The starting design was a 79-residue minibinder that rested mainly through its second and third helices on the target, PTS sugar transporter subunit IIB from Mediterraneibacter. Every structure and binding effect described here was computed, and none was measured.

Target sequence: MQGRPVKILIACGSGIATSTLAAQGVREICEERGIEAVIQKSNMSEVMSKASQVDIVFTTNMYREELPVPLMSVTALITGIGEEAVKKKCGDLLEEVASKI

Starting binder sequence: SMEEIIDILANPFVEKLKKVDDPEERDMIGEEMISVIGTVTIRRAKAGGEDLTDDVVDKRFMDMIRKVGKKVKERMANN

Predicted starting complex, target first:
Amino acid sequence: MQGRPVKILIACGSGIATSTLAAQGVREICEERGIEAVIQKSNMSEVMSKASQVDIVFTTNMYREELPVPLMSVTALITGIGEEAVKKKCGDLLEEVASKI
Amino acid sequence: SMEEIIDILANPFVEKLKKVDDPEERDMIGEEMISVIGTVTIRRAKAGGEDLTDDVVDKRFMDMIRKVGKKVKERMANN
């Protein structure tokens, strides 16, 4: 947490700019938890190649490949359905990641 | 009207979400919701004769997905 910002990749499906809503939700969580973060956006096809360059990946689509970093769905941050549980889980994961960098 | 459209869009997802508790299945329903509302957003913009810039599409999508999501949450809570 103190050494450097957490590098976050947000990956969304094609054709819709859902990354803006997902980034807003993740940014809000970081602010609430006092976590400094840098957010990069990508499409789903870029996830594997970009995952090694970040500390954590959030997606709004199912991604089934194994990654060298933690991966979590944040679809609920877009729809608002089940958002409170996802905010807690997301924030807890980000705190864990921040403690290890 | 916009409220009628929001109700029509929300109802199928309420019914689907009532039938599942598995987090992965609920995420897939959320993905479907995003896809459907994205399609509806584009079709409504075209029907209105408006320019389809990314900025316009994004703003309308954000407005509609939030309203539909709110309606779904309300309907899930009310049984």
């Amino acid at each position: 947490m103190q050494g450097r910002p957490v590098k976050i990749l947000i990956a969304c499906g094609s054709g819709i700019a859902t990354s803006t809503l997902a980034a807003q939700g993740v940014r809000e969580i970081c602010e609430e938890r006092g976590i400094e973060a840098v957010i990069q956006k990508s499409n789903m096809s870029e996830v594997m190649s970009k995952a090694s360059q970040v500390d954590i990946v959030f997606t709004t689509n199912m991604y089934r490949e194994e990654l060298p970093v933690p991966l979590m769905s944040v679809t609920a941050l877009i729809t608002g359905i089940g958002e409170e549980a996802v905010k807690k889980k997301c924030g807890d994961l980000l705190e864990e990641v921040a403690s290890k960098i | 009207s916009m409220e009628e459209i929001i109700d029509i869009l929300a109802n199928p997802f309420v019914e689907k979400l009532k039938k599942v508790d598995d987090p992965e299945e609920r995420d897939m329903i959320g993905e479907e919701m995003i896809s459907v509302i994205g399609t509806v957003t584009i079709r409504r913009a075209k029907a209105g004769g408006e320019d389809l810039t990314d900025d316009v599409v994004d703003k309308r999508f954000m407005d509609m997905i939030r309203k539909v999501g709110k309606k779904v949450k309300e309907r899930m809570a009310n049984n």

On binder helix 2, E24 formed a salt bridge with target R64, D27 hydrogen-bonded to target S73, and E31 to the backbone of target M62. Binder M33, I34 and I65 covered target I78, T79 and I81, with binder L17, V72 and K73 also reaching that isoleucine at position 81. On helix 3, binder D58, F61 and M62 lay along target I16, A17, T18 and L21. Each variant mutated the best design so far, called the reference, and was compared with it.

E24A+R66L scored below the starting design. Binder E24 had lain against target M62 and paired with target R64, and alanine kept neither contact. Binder L66 found target L21, but binder F61 left target I16 and L21. The lost charge pair was a plausible cost, though the two mutations were not tested separately.

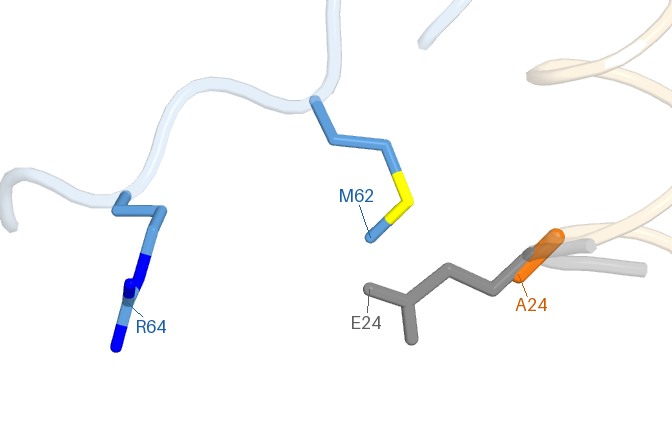
Binder E24A beside target M62 and R64, with the old side chain gray, the new one orange and target residues blue. Each close-up shows one of several predicted models, with close polar atoms joined by dashes; the discussion ignores those that don't recur across predictions.

G38R+V72I was predicted to bind better and became the reference. Glycine at binder position 38 had only grazed target I16, whereas arginine reached a hydrogen bond with target T18. The slightly larger I72 stayed on target I81. Binder D58 also gained a hydrogen bond to the backbone of target A17, and binder F61 traded its earlier partners for that alanine, so the benefit could have had several sources.

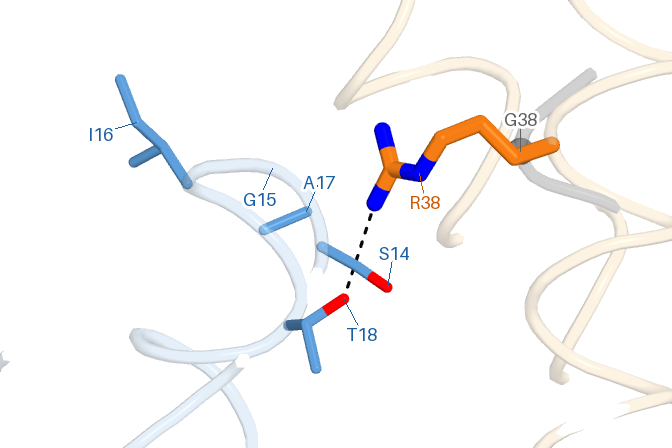
Binder G38R with target S14, G15, I16, A17 and T18.

The calculation favored P12A+E31Q+A45L+D58V, which was carried forward in turn. Binder Q31 kept the hydrogen bond to the backbone of target M62, and its packing shifted from that residue to target T75. Binder V58 gave up the aspartate's hydrogen bond but added target T20 to its contacts with I16 and A17, while binder F61 settled onto target L21 and I78. Removing two charges may have helped, since burying a charge without a partner is costly. Binder positions 12 and 45 had no lasting target contact before or after.

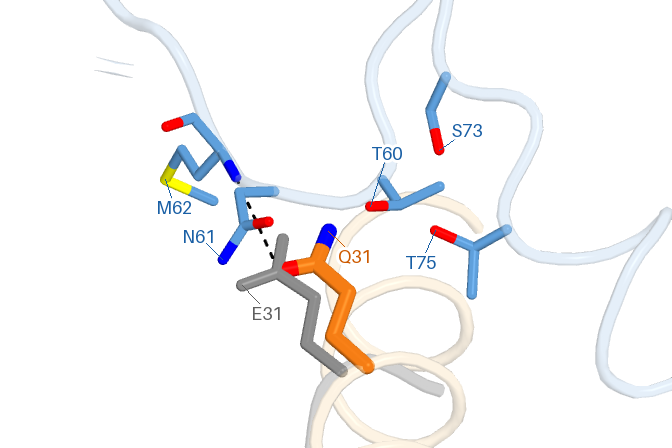
Binder E31Q among target T60, N61, M62, S73 and T75.

Q31V+D54F was predicted to weaken binding. Valine at binder position 31 still touched target N61 and T75, but it lost target T60 and the backbone hydrogen bond to target M62. Binder F54 merely met target I16, as the aspartate had. The shorter reach at position 31 seemed the likelier explanation.

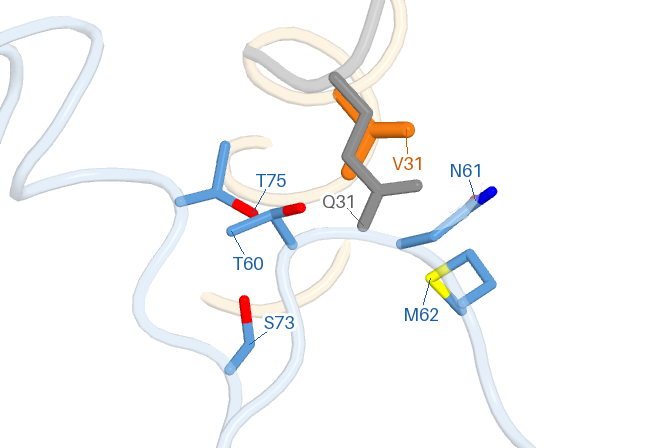
Binder Q31V among target T60, N61, M62, S73 and T75.

I34V+D54V+I65V scored far below the reference. Binder I34 had packed against target I78 and T79, which valine, one carbon smaller, only brushed. Binder V65 moved from target T79 to I78, and V54 remained on target I16. Elsewhere, binder F61 lost target I78 and binder E24 lost target M62. Trimming two isoleucines together probably left the hydrophobic center underfilled.

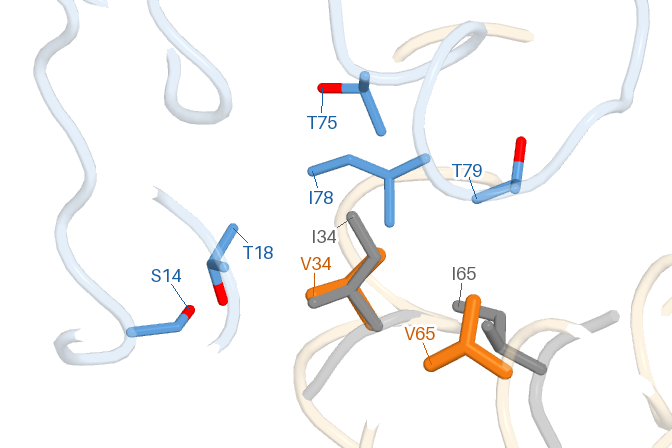
Binder I34V and I65V with target S14, T18, T75, I78 and T79.

R38G+I65F was predicted to be severely damaging. In the reference, binder R38 by now only skimmed target S14 and G15, and I65 sat on target T79. The variant could not be placed reliably on the target, so its new contacts were unknown. A phenyl ring may have been too bulky at position 65, although losing the arginine could also have mattered.

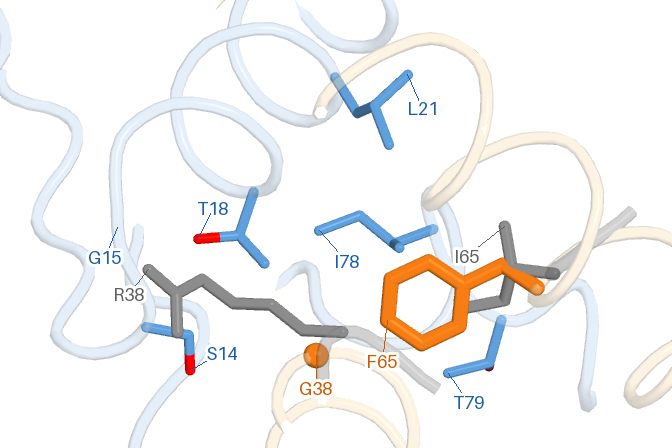
Binder I65F and R38G with target S14, G15, T18, L21, I78 and T79.

I34V+F61Y+G69E was strongly disfavored by the calculation. No dependable binding arrangement emerged. The mutations shortened binder I34 over target I78 and T79, added a hydroxyl to a ring that had met target A17, L21 and I78, and put a charge where glycine had lain close to target T79. Any of these could have upset a snug, largely nonpolar fit.

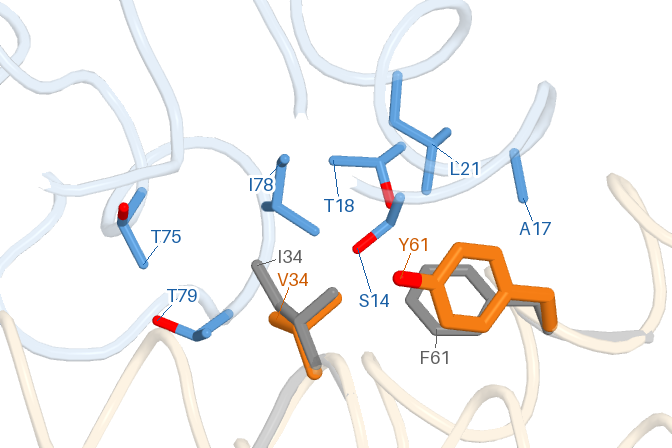
Binder I34V and F61Y, with the variant overlaid on the reference pose, near target S14, A17, T18, L21, T75, I78 and T79.

R38S+F61M was predicted to bind worse. Binder M61 held on to target A17 but not L21 or I78, and S38 made no persistent contact. Binder I65 picked up target I78, while binder M33 lost target I81. Methionine is hydrophobic too, but its slender chain apparently could not span the surface that the ring had covered.

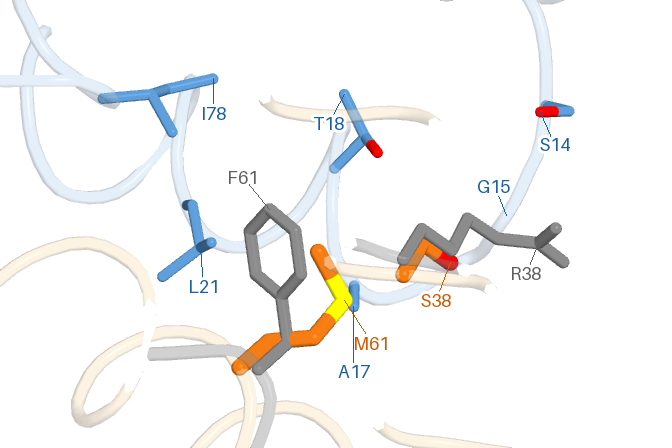
Binder F61M and R38S with target S14, G15, A17, T18, L21 and I78.

M33N+I34Y+I72N scored well below the reference. Its position on the target was uncertain. Binder M33 and I72 had both covered target I81, and asparagine is a poor partner for an aliphatic side chain. Tyrosine also demanded much more room than binder I34 had occupied against target I78 and T79. Either problem might have disrupted this patch.

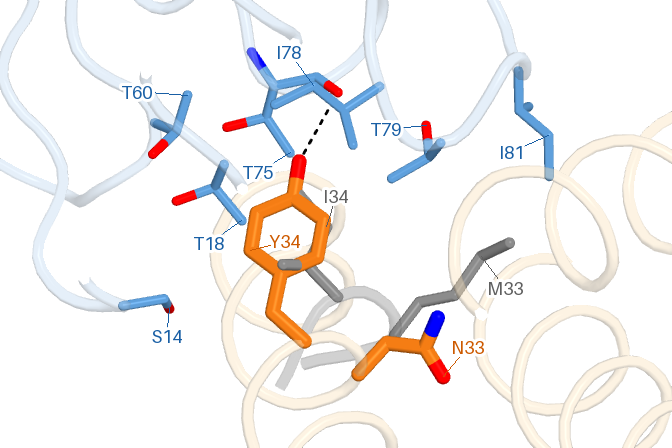
Binder I34Y and M33N with target S14, T18, T60, T75, I78, T79 and I81.

With P23V+I34N, binding was predicted to weaken. Binder position 23 stayed clear of the target, which pointed toward position 34. Asparagine there touched target T18 and I78 but let go of T79, as did binder I65. This polar residue cost less than either combination containing I34V, a reason not to blame those larger drops on the valine alone.

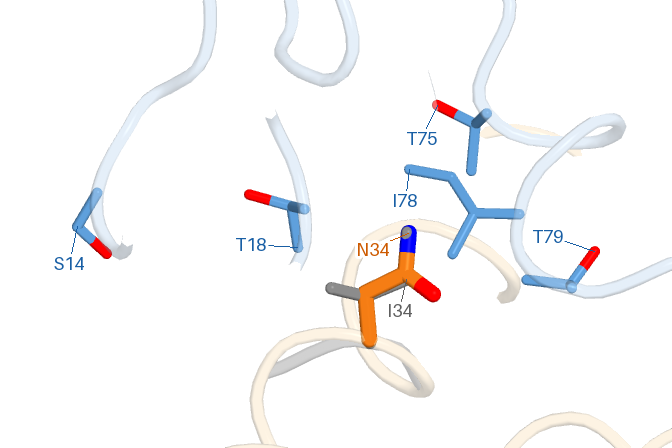
Binder I34N with target S14, T18, T75, I78 and T79.

V58A+F61Y was predicted to bind much worse. Binder V58 had covered target I16, A17 and T20, whereas alanine scarcely reached A17. Binder Y61 made a hydrogen bond to target T18 but lost the phenylalanine's packing on target A17, L21 and I78. The new bond evidently did not repay the lost nonpolar contact, even with binder I65 gaining target I78.

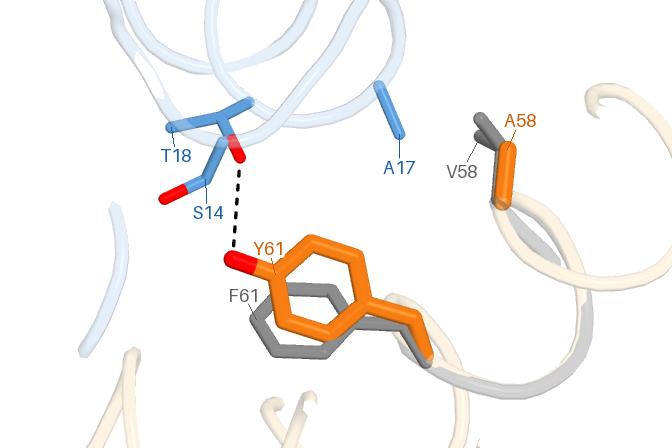
Binder F61Y and V58A, with the old binder overlaid on the new pose, near target S14, A17 and T18.

The calculation heavily disfavored D27H+Q31S+M33V+F61L. It gave no trustworthy model of the complex. The mutations replaced the binder's hydrogen-bond partner for target S73 and shrank the side chains that had reached target M62, I81 and L21, respectively. With so much of the interface altered, no single cause could be identified.

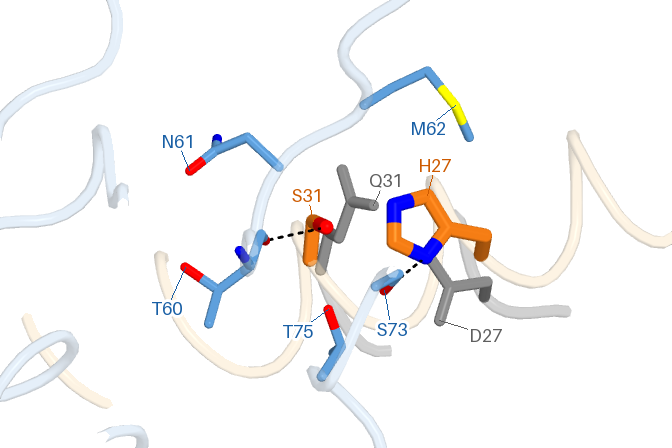
Binder Q31S and D27H with target T60, N61, M62, S73 and T75.

G30H+Q31T+I34S+R38L also scored far below the reference. Here too the binding geometry was unresolved. Binder G30 had lain just within reach of target T75 and T79, perhaps leaving little room for histidine. Threonine and serine shortened the side chains that had met target T60 and I78, and leucine put a nonpolar group where binder R38 had bordered target S14 and G15.

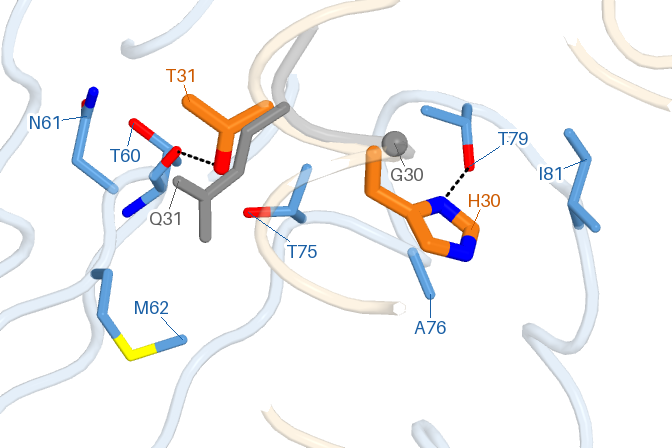
Binder Q31T and G30H with target T60, N61, M62, T75, A76, T79 and I81.

Q31M+M62Q+K73R was predicted to strengthen binding and became the new reference. Binder M31 gave up the backbone hydrogen bond but packed on target M62 as well as T60, N61 and T75, suggesting that reach mattered more here than that bond. Binder Q62 stayed on target L21, and R73 kept the hydrogen bond that lysine had by then formed with the backbone of target G80, though without the lysine's packing. The methionine offered the clearest explanation, but it was not tested alone.

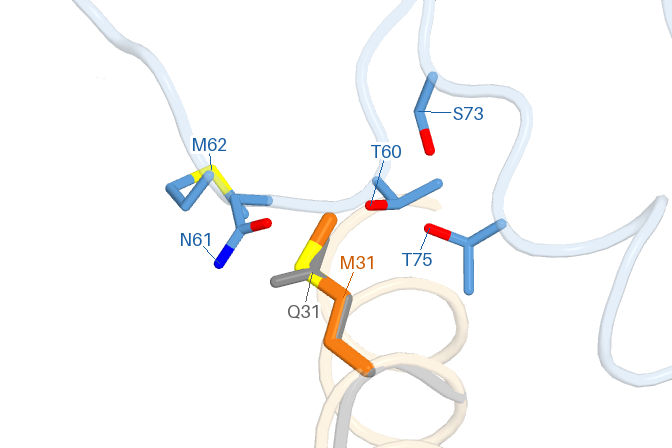
Binder Q31M among target T60, N61, M62, S73 and T75.

E24Y+D27E scored below this reference. Binder Y24 still lay on target M62, but a hydrogen bond replaced the salt bridge to target R64. The longer E27 bonded to both target S73 and T75, while binder M31 lost target T60. As with E24A, removing the charge opposite the arginine accompanied a poorer prediction, and the added hydrogen bond did not rescue it.

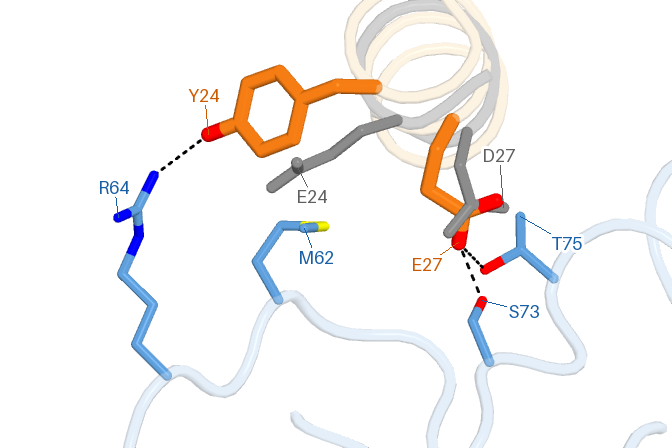
Binder D27E and E24Y with target M62, R64, S73 and T75.

M31D+I65L was predicted to weaken binding greatly. Binder D31 hydrogen-bonded to target T75 but lost all of the methionine's packing. Although binder L65 touched both target I78 and T79, binder F61 lost target I78, and V58 lost target I16 and T20. A short, charged residue at 31 and a differently branched one at 65 may together have unseated the helices.

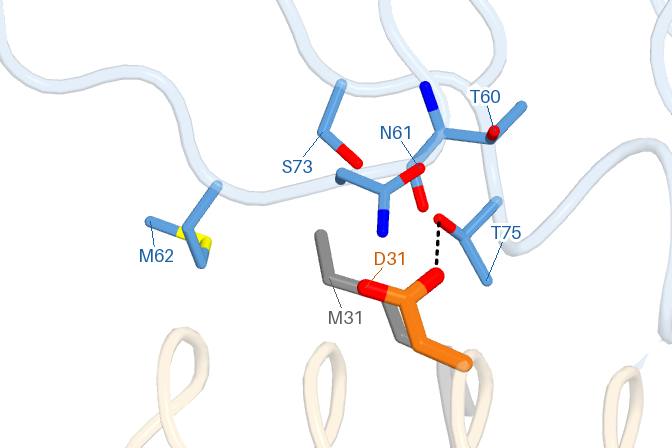
Binder M31D among target T60, N61, M62, S73 and T75.

The best design overall was the one produced by Q31M+M62Q+K73R. Relative to the start it carried P12A+E31M+G38R+A45L+D58V+M62Q+V72I+K73R. It was predicted to bind far better than the starting design, and its interface was modelled with confidence.

Final binder sequence: SMEEIIDILANAFVEKLKKVDDPEERDMIGMEMISVIRTVTIRRLKAGGEDLTDDVVVKRFQDMIRKVGKKIRERMANN

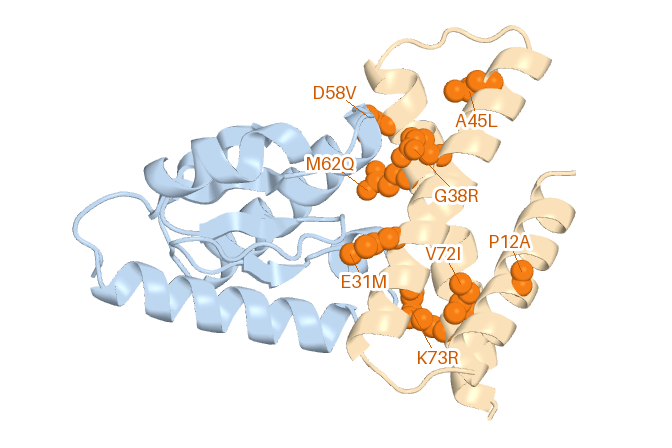
The whole final complex, with the target pale blue, the binder pale orange and side chains that differ from the start as orange spheres.

Because mutations always came in groups, the preferences at individual positions remained inferences. The predictions favored a closely fitted hydrophobic center: binder I34 and I65 over target I78 and T79, F61 across target A17, L21 and I78, and V58 against target I16, A17 and T20. Binder M33 and I72 extended this nonpolar cover along target T79 and I81. At binder position 31, they favored a long, uncharged side chain, with methionine spanning target T60, N61, M62 and T75 in the best design.

Around the edge, the favored designs kept binder E24 opposite target R64, D27 at target S73, and a long basic residue at 73 for the backbone of target G80. They also kept R38, although its light contacts did not explain its value. The predictions argued against short side chains at binder position 31, removing the charge at 24, shrinking 58 to alanine, and altering the size, shape or polarity of 34, 61 and 65. Above all, they disfavored giving up close packing for a new hydrogen bond.